The target is the flagellar protein FliO/FliZ from Neptunomonas, possibly a single domain of it: MTWFVLVVIVMAGLGYWNWQKTQDQLQVLRNSSFNITADLKGEPRLVIDSTQRQLALVSPQGYRIIPMSAIVHSEMEFDRGVQIDKNFRIELQLIMSERSAGPVVYENETLARAALEKLHSALR

The starting binder is a 116-residue nanobody: EVKLVESGGGLVQPGGSLRLSCAASGSISILAVMGWYRQTPGKQRDLVADILVNGRTGYGDSVKGRFTISRDNTKNTVYLQMNSLKPEDTAVYYCYGWDGQFNLYWGQGTQVTVSS

The predicted pose of the binder on its target:
């Protein structure tokens, strides 16, 4: 019991620290010329600037700006589970890149699908 | 170390034309995306046009049909032909490039003024 409570407290502290670092990076992004017009959430955090037609992936370590025109394809993926599917994520295929930009992970299919719909709308 | 050098801006009457050029120099092979943004004082930058390494182009709604973007991959240079210019096209035009990975590069900006 006491050991388990200590582990939970440590994990919560690490989670808060990562959340705070992501908020710091979002503020750095806001101080740049990037204007967040849509927050698609996710991890890393996916944000949209429809005016400049850019998107950004924001993590505790920094942010990455990607021109919308560089995105060749975007889709939701997931892993099959025993009773439920899991690890819902959005993958972004970029021009001239062997690796996708992502994954952007969501807690469930509903959130991932909603984010994908918003993403497709912003891309067109 | 990539540097983007713009040229071709200036003053022109409504209905006139200008051609902007932007050359990328430095130790880079090719930029995956090149293009232009423009910024009017007190407003955010707008995408004017961009062109991918494969030749695919995109235009902002307000310039579609009037502006034409092209690139010469052997010179790492992008061109913007601006026709039928209107006073609302007055802005600082910034060249940009994206390397296909993590880096966006910006030019110094060139003033375009459309005025009688």
């Amino acid at each position: 019991m006491t050991w388990f409570v200590l582990v939970v407290i440590v994990m919560a502290g690490l989670g808060y620290w990562n959340w705070q670092k992501t908020q710091d990076q979002l503020q750095v992004l806001r101080n740049s010329s990037f204007n967040i017009t849509a927050d698609l959430k996710g991890e890393p955090r996916l944000v949209i600037d429809s005016t400049q037609r850019q998107l950004a992936l924001v993590s505790p370590q920094g942010y990455r700006i990607i021109p919308m025109s560089a995105i060749v394809h975007s889709e939701m993926e997931f892993d099959r589970g025993v009773q439920i599917d899991k690890n819902f994520r959005i993958e972004l295929q970029l021009i001239m890149s062997e690796r996708s930009a992502g994954p952007v992970v969501y807690e469930n299919e509903t959130l991932a699908r909603a984010a994908l719909e918003k993403l497709h709308s912003a891309l067109r | 170390e990539v540097k983007l050098v713009e040229s071709g801006g200036g003053l022109v009457q409504p209905g006139g034309s200008l051609r902007l050029s932007c050359a990328a120099s430095g130790s880079i092979s090719i930029l995956a995306v090149m293009g232009w943004y423009r910024q009017t004082p007190g407003k955010q930058r707008d995408l004017v046009a961009d062109i991918l390494v494969n030749g695919r182009t995109g235009y902002g709604d307000s310039v579609k049909g009037r502006f034409t973007i092209s690139r010469d991959n052997t010179k790492n240079t992008v061109y913007l032909q601006m026709n039928s210019l209107k006073p609302e096209d007055t802005a600082v035009y910034y060249c940009y490039g994206w390397d296909g990975q993590f880096n966006l590069y910006w030019g110094q900006g060139t003033q375009v003024t459309v005025s009688s």

The site centers on the target's Arg64 to Ala70 stretch, where a strand runs into a helix, flanked by nonpolar Leu94, Ile95 and Met96 and by polar Thr51 to Gln54. The nanobody's CDR loops cover the central stretch and the nonpolar patch, while its framework meets the polar side. Numbering is sequential along each chain and follows no antibody scheme. All structures and outcomes here are computed predictions about the interface, not measurements.

Binder Asp50 in CDR2 hydrogen-bonds to target Ser69, and binder Tyr96 in CDR3 grazes target Pro67 and Ser69. Does Asp50→Asn with Tyr96→Asp help, hurt or make no difference?

Prediction: It hurts badly. No reliable complex emerges. A disturbed hydrogen bond or the new charge at position 96 could be responsible.

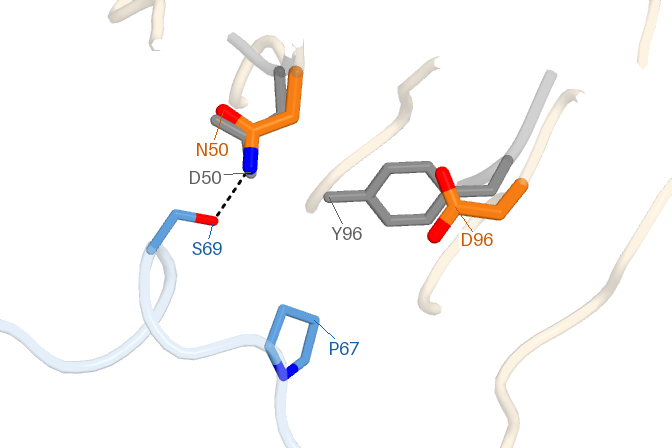
Asp50→Asn and Tyr96→Asp near target Pro67 and Ser69, with old side chains gray, new ones orange and target residues blue. In every panel, a dashed line is a polar contact in that particular model; only those that persist from model to model count as bonds in the text.

Binder Leu104 in CDR3 rests against target Ile65. Is Leu104→Ile an improvement or a regression?

Prediction: Neither, so the starting design remains the current lead. Isoleucine keeps the contact, probably because it offers the same nonpolar bulk.

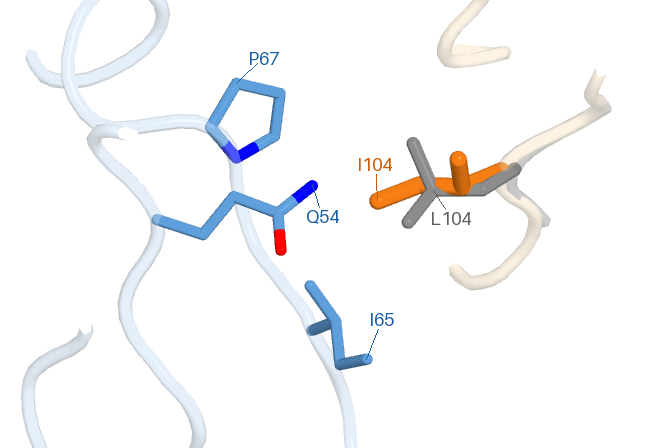
Leu104→Ile near target Gln54, Ile65 and Pro67.

Binder Val33 in CDR1 brushes target Ser69 and Ala70, while binder Leu52 in CDR2 lies against target Ser69 and Ile95. Would Val33→Ile with Leu52→Arg improve on the current lead?

Prediction: No, a major setback. The nanobody cannot be placed with confidence. A long, charged arginine may suit target Ile95 poorly, though either replacement could be at fault.

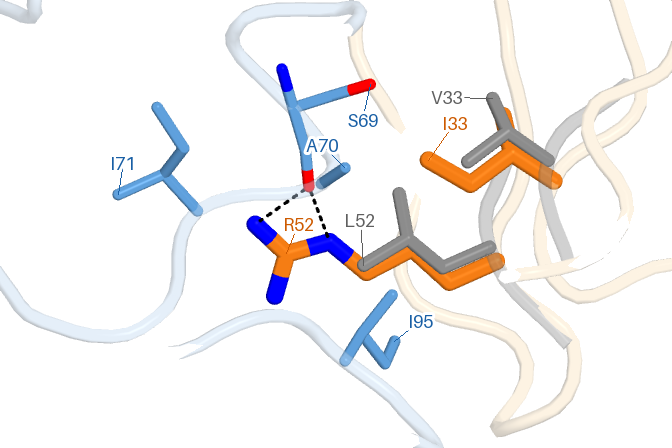
Val33→Ile and Leu52→Arg near target Ser69, Ala70, Ile71 and Ile95.

Binder Tyr96 only skims target Pro67 and Ser69. Is Tyr96→Thr a gain, a loss or neutral?

Prediction: A gain, and this candidate becomes the current lead. Threonine makes no lasting target contact, but binder Val33 now meets target Ala70, and framework Leu47 forms a backbone-to-backbone hydrogen bond with target Thr51. Removing the large ring may let the surfaces settle closer.

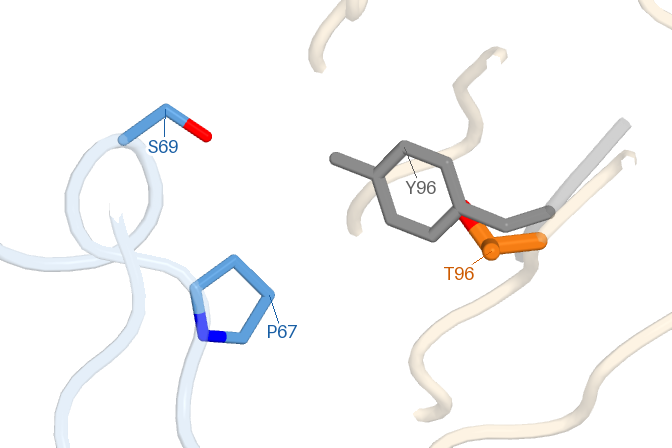
Tyr96→Thr near target Pro67 and Ser69.

Binder Leu52 contacts target Ser69 and Ile95, and the backbone of CDR3 Gln101 hydrogen-bonds to target Arg64. Does Leu52→Trp with Gln101→Pro help, hurt or change little?

Prediction: It hurts greatly. No dependable binding arrangement appears. Tryptophan may crowd the interface, proline may distort the loop by restricting its backbone, or both.

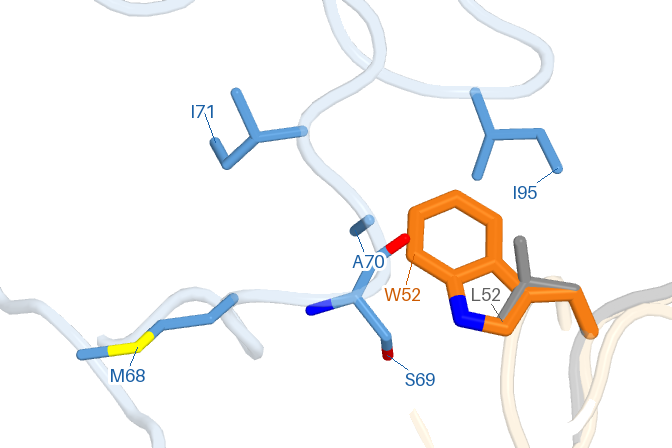
Leu52→Trp, overlaid on the earlier design's pose, near target Ser69, Ala70 and Ile95.

Binder Ala32 in CDR1 sits against target Met96. Is Ala32→Ser a step forward or back?

Prediction: A long step back. Serine finds no stable partner, and framework Arg45 loses a hydrogen bond to target Gln52. A hydroxyl is probably costly to strip of water beside this nonpolar patch.

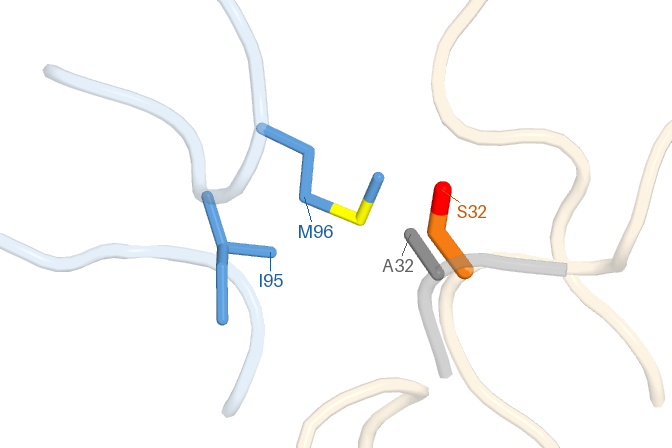
Ala32→Ser near target Ile95 and Met96.

Binder Leu104 covers target Ile65. Would switching to Leu104→Ala improve binding?

Prediction: No, a severe setback. The complex becomes uncertain. Since isoleucine serves here, alanine's single methyl is probably too short to shield target Ile65.

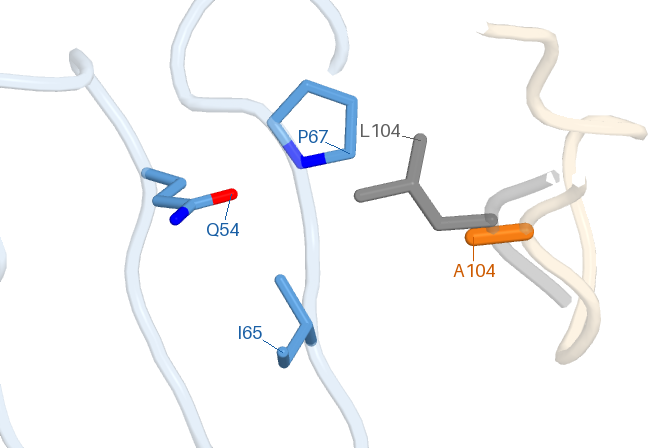
Leu104→Ala near target Gln54, Ile65 and Pro67.

Binder Tyr59 in CDR2 has no consistent target contact. Does Tyr59→Trp count as a gain, a loss or neutral?

Prediction: A gain, and the replacement joins the current lead. The larger ring just reaches target Arg53, a contact too faint to explain the result.

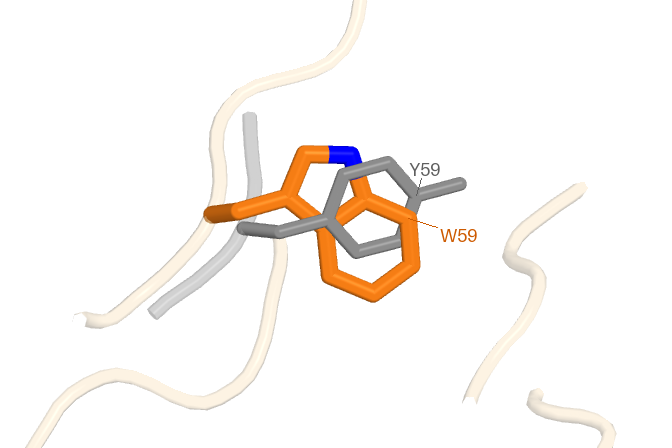
Tyr59→Trp, with no target residue close enough to be drawn.

Binder Leu52 nestles against target Ser69 and Ile95. Is Leu52→Phe helpful, harmful or neutral?

Prediction: Very harmful. The nanobody has no convincing position on the target. Phenylalanine is also nonpolar, so the likely trouble is the size and rigidity of its ring.

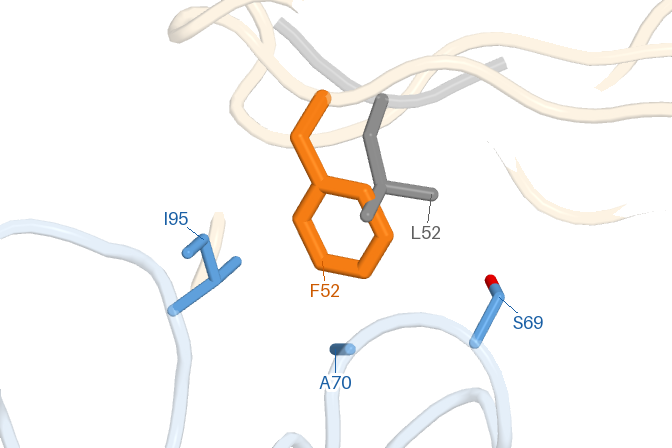
Leu52→Phe near target Ser69, Ala70 and Ile95.

In CDR2, Asp50 hydrogen-bonds to target Ser69, and Val53 leans on target Met96. Is Asp50→Gln with Val53→Asp an improvement or a regression?

Prediction: A steep regression. No trustworthy complex forms. Glutamine may be too long for the hydrogen bond, and aspartate puts a charge beside methionine, but their effects cannot be separated.

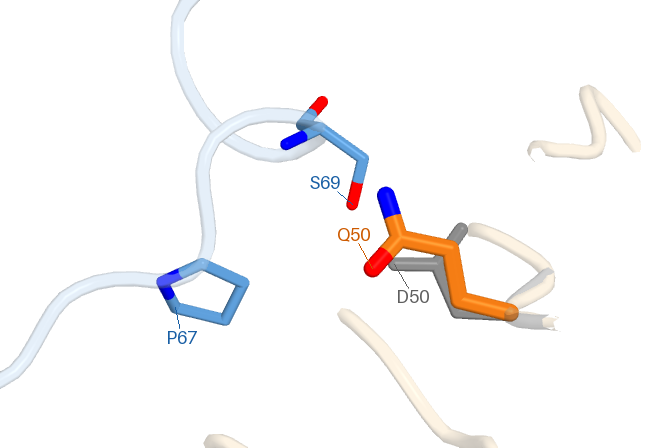
Asp50→Gln, overlaid on the earlier design's pose, near target Pro67 and Ser69.

Binder Phe102 in CDR3 lies along target Arg64. Would Phe102→Asp improve on the current lead?

Prediction: No, a large setback. Aspartate forms a salt bridge with that arginine, while binder Arg45 loses its hydrogen bond to target Gln52. The new ion pair may not repay the cost of partly burying a charge.

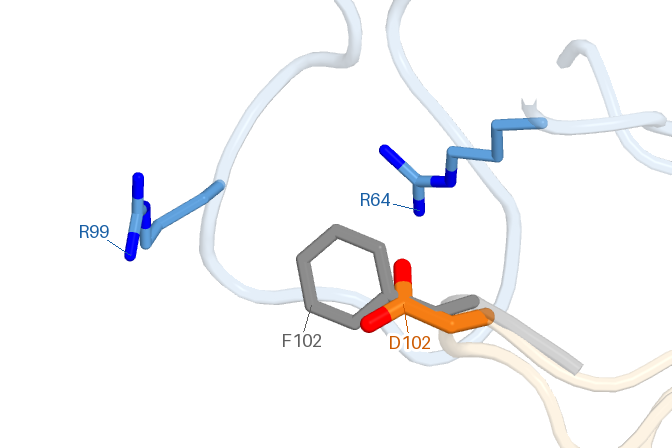
Phe102→Asp near target Arg64 and Arg99.

Binder Leu52 touches target Ser69 and Ile95, while binder Thr96 has no regular target partner. Is Leu52→Val with Thr96→Asn a gain, a loss or neutral?

Prediction: A gain, and both replacements carry forward. Valine keeps both contacts, and asparagine makes no lasting one. Binder Val33 adds contact with target Pro67, and binder Arg56 hydrogen-bonds to the backbone of target Ser69, though binder Tyr37 loses its bond to the backbone of target Gln52. The smaller valine may allow a closer fit, but neither replacement can be credited alone.

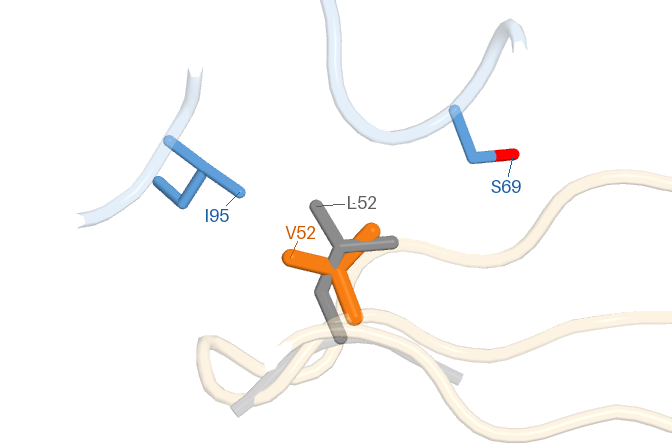
Leu52→Val near target Ser69 and Ile95.

Binder Val33 now fits against target Pro67 and Ala70. Does Val33→Asp help, hurt or leave things level?

Prediction: It hurts severely. The bound arrangement is no longer clear, probably because these nonpolar neighbors offer a carboxylate nothing in exchange for its water.

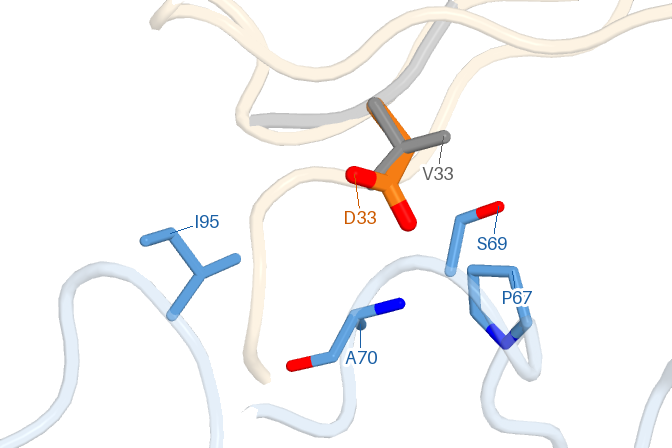
Val33→Asp, overlaid on the earlier design's pose, near target Pro67, Ser69, Ala70 and Ile95.

Binder Ala32 meets target Met96, and binder Val52 meets target Ser69 and Ile95. Is Ala32→Ser with Val52→Phe an advance or a regression?

Prediction: A large regression. Serine holds no steady contact. Phenylalanine adds target Ala70 to its partners, and binder Arg45 gains a backbone hydrogen bond to target Thr51. However, binder Val33 leaves target Pro67 and Ala70, and binder Arg56 releases target Ser69. The ring may wedge the surfaces apart, though both new residues also fare poorly alone in earlier candidates.

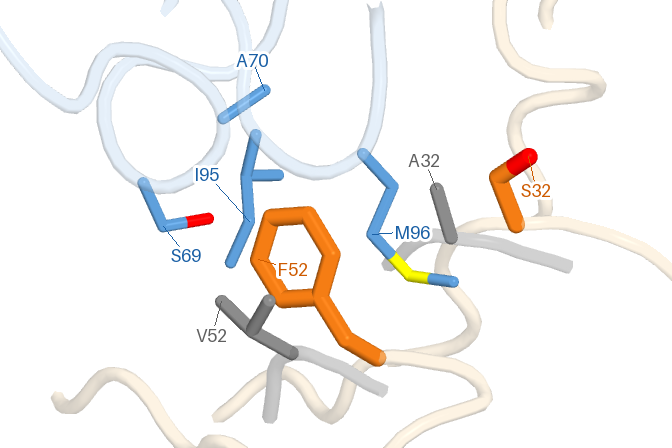
Val52→Phe and Ala32→Ser near target Ser69, Ala70, Ile95 and Met96.

Binder Phe102 rests on target Arg64. Would trading the current lead for the Phe102→Asn candidate improve binding?

Prediction: No, it is a lateral move and is not kept. Asparagine lies against the arginine and hydrogen-bonds to it. This suggests that aspartate's problem is its charge more than the missing ring.

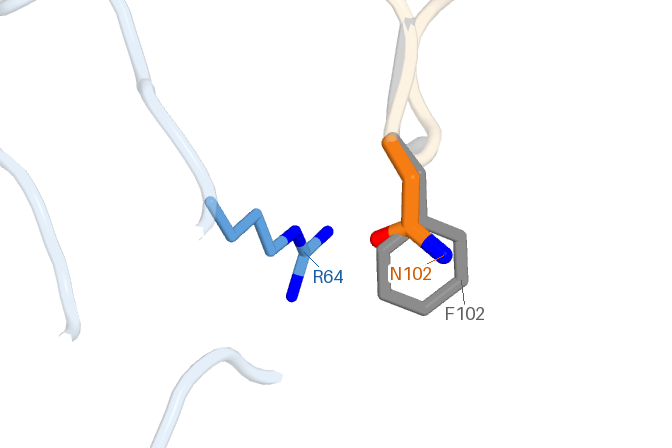
Phe102→Asn beside target Arg64.

Binder Val33 contacts target Pro67 and Ala70. Is Val33→Trp a gain, a loss or neutral?

Prediction: A heavy loss. Tryptophan keeps target Pro67 and hydrogen-bonds to target Ser69, but gives up Ala70. In the framework, Tyr37 regains its bond to the backbone of target Gln52, while Arg45 loses its bond to that residue and Asp46 parts from target Thr51. The bulky ring may shift the whole nanobody.

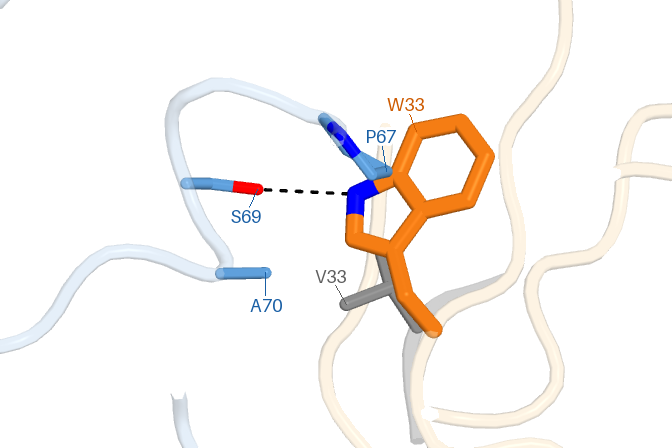
Val33→Trp near target Pro67, Ser69 and Ala70.

Binder Phe102 presents its ring to target Arg64. Does Phe102→Trp help, hurt or make no difference?

Prediction: It is about neutral, and phenylalanine stays. Tryptophan makes the same contact, so its extra surface apparently adds little.

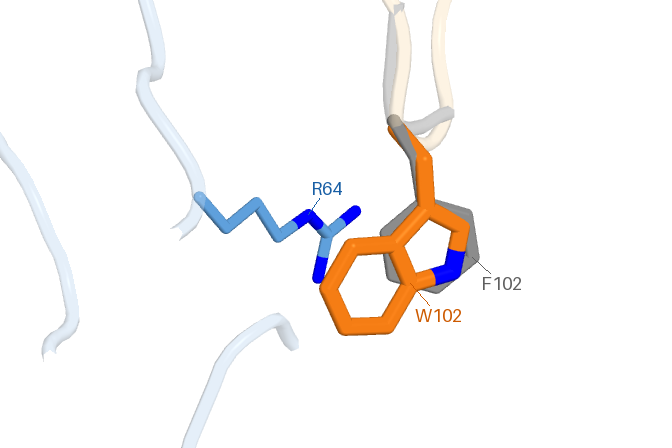
Phe102→Trp beside target Arg64.

Binder Ala32 touches target Met96. Is Ala32→Val an improvement or a regression?

Prediction: Neither, and the current lead stands. Valine only grazes target Ile95. Given serine's result, nonpolar character may matter more here than the contact with target Met96 itself.

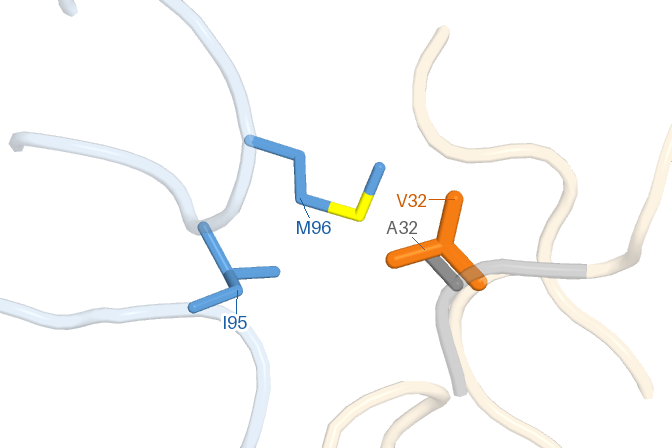
Ala32→Val near target Ile95 and Met96.

With binder Ala32 still against target Met96, would Ala32→Ile make a better binder?

Prediction: No, it performs about equally, and alanine stays. Isoleucine lightly brushes target Ile95 and Met96, while binder Val53 loses its contact with the latter. Extra nonpolar bulk seems tolerated but unrewarded.

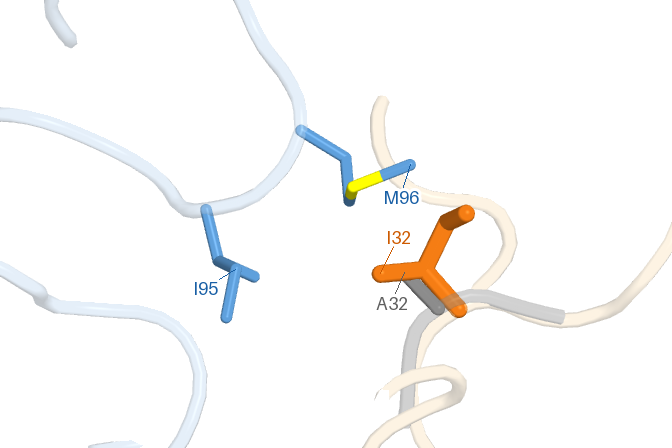
Ala32→Ile near target Ile95 and Met96.

The best design overall carries Leu52→Val, Tyr59→Trp and Tyr96→Asn, the last by way of threonine. Its interface is modelled with confidence, and it is predicted to bind far better than the starting nanobody.

Its sequence is: EVKLVESGGGLVQPGGSLRLSCAASGSISILAVMGWYRQTPGKQRDLVADIVVNGRTGWGDSVKGRFTISRDNTKNTVYLQMNSLKPEDTAVYYCNGWDGQFNLYWGQGTQVTVSS

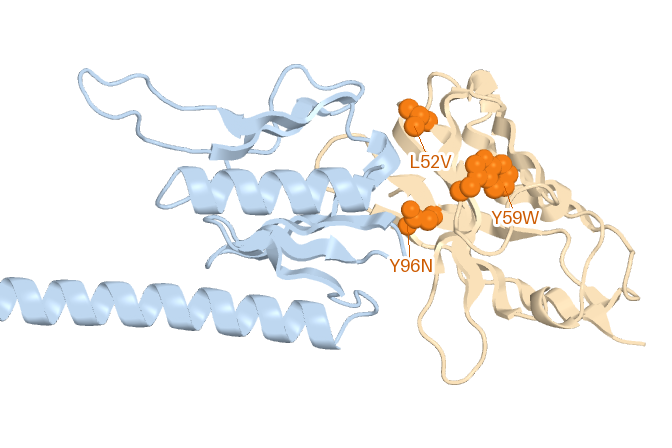
The final complex, with the target pale blue, the binder pale orange and side chains that differ from the start as orange spheres.

What does this target want from a binder?

The predictions favor compact nonpolar side chains at the center: binder Val33 on target Pro67 and Ala70, and binder Val52 on target Ser69 and Ile95. They also favor alanine, valine or isoleucine at binder position 32, and leucine or isoleucine at 104 to cover target Ile65. Binder position 102 accepts phenylalanine, tryptophan or asparagine against target Arg64. A small, uncharged residue at 96 and tryptophan at 59 score well despite little direct contact.

The modelled interface also rests on binder Trp98 against target Pro67, Ala70 and Leu94, binder Ile30 and Val53 against target Met96, and hydrogen bonds from binder Asp50 and Arg56 to target Ser69. The framework adds hydrogen bonds around target Thr51 and Gln52. None of these binder residues is tested alone.

The predictions argue against aromatic rings at binder positions 33 and 52, aspartate at 33 or 102, serine at 32 and alanine at 104. Even a new salt bridge or hydrogen bond can accompany a much poorer predicted fit overall.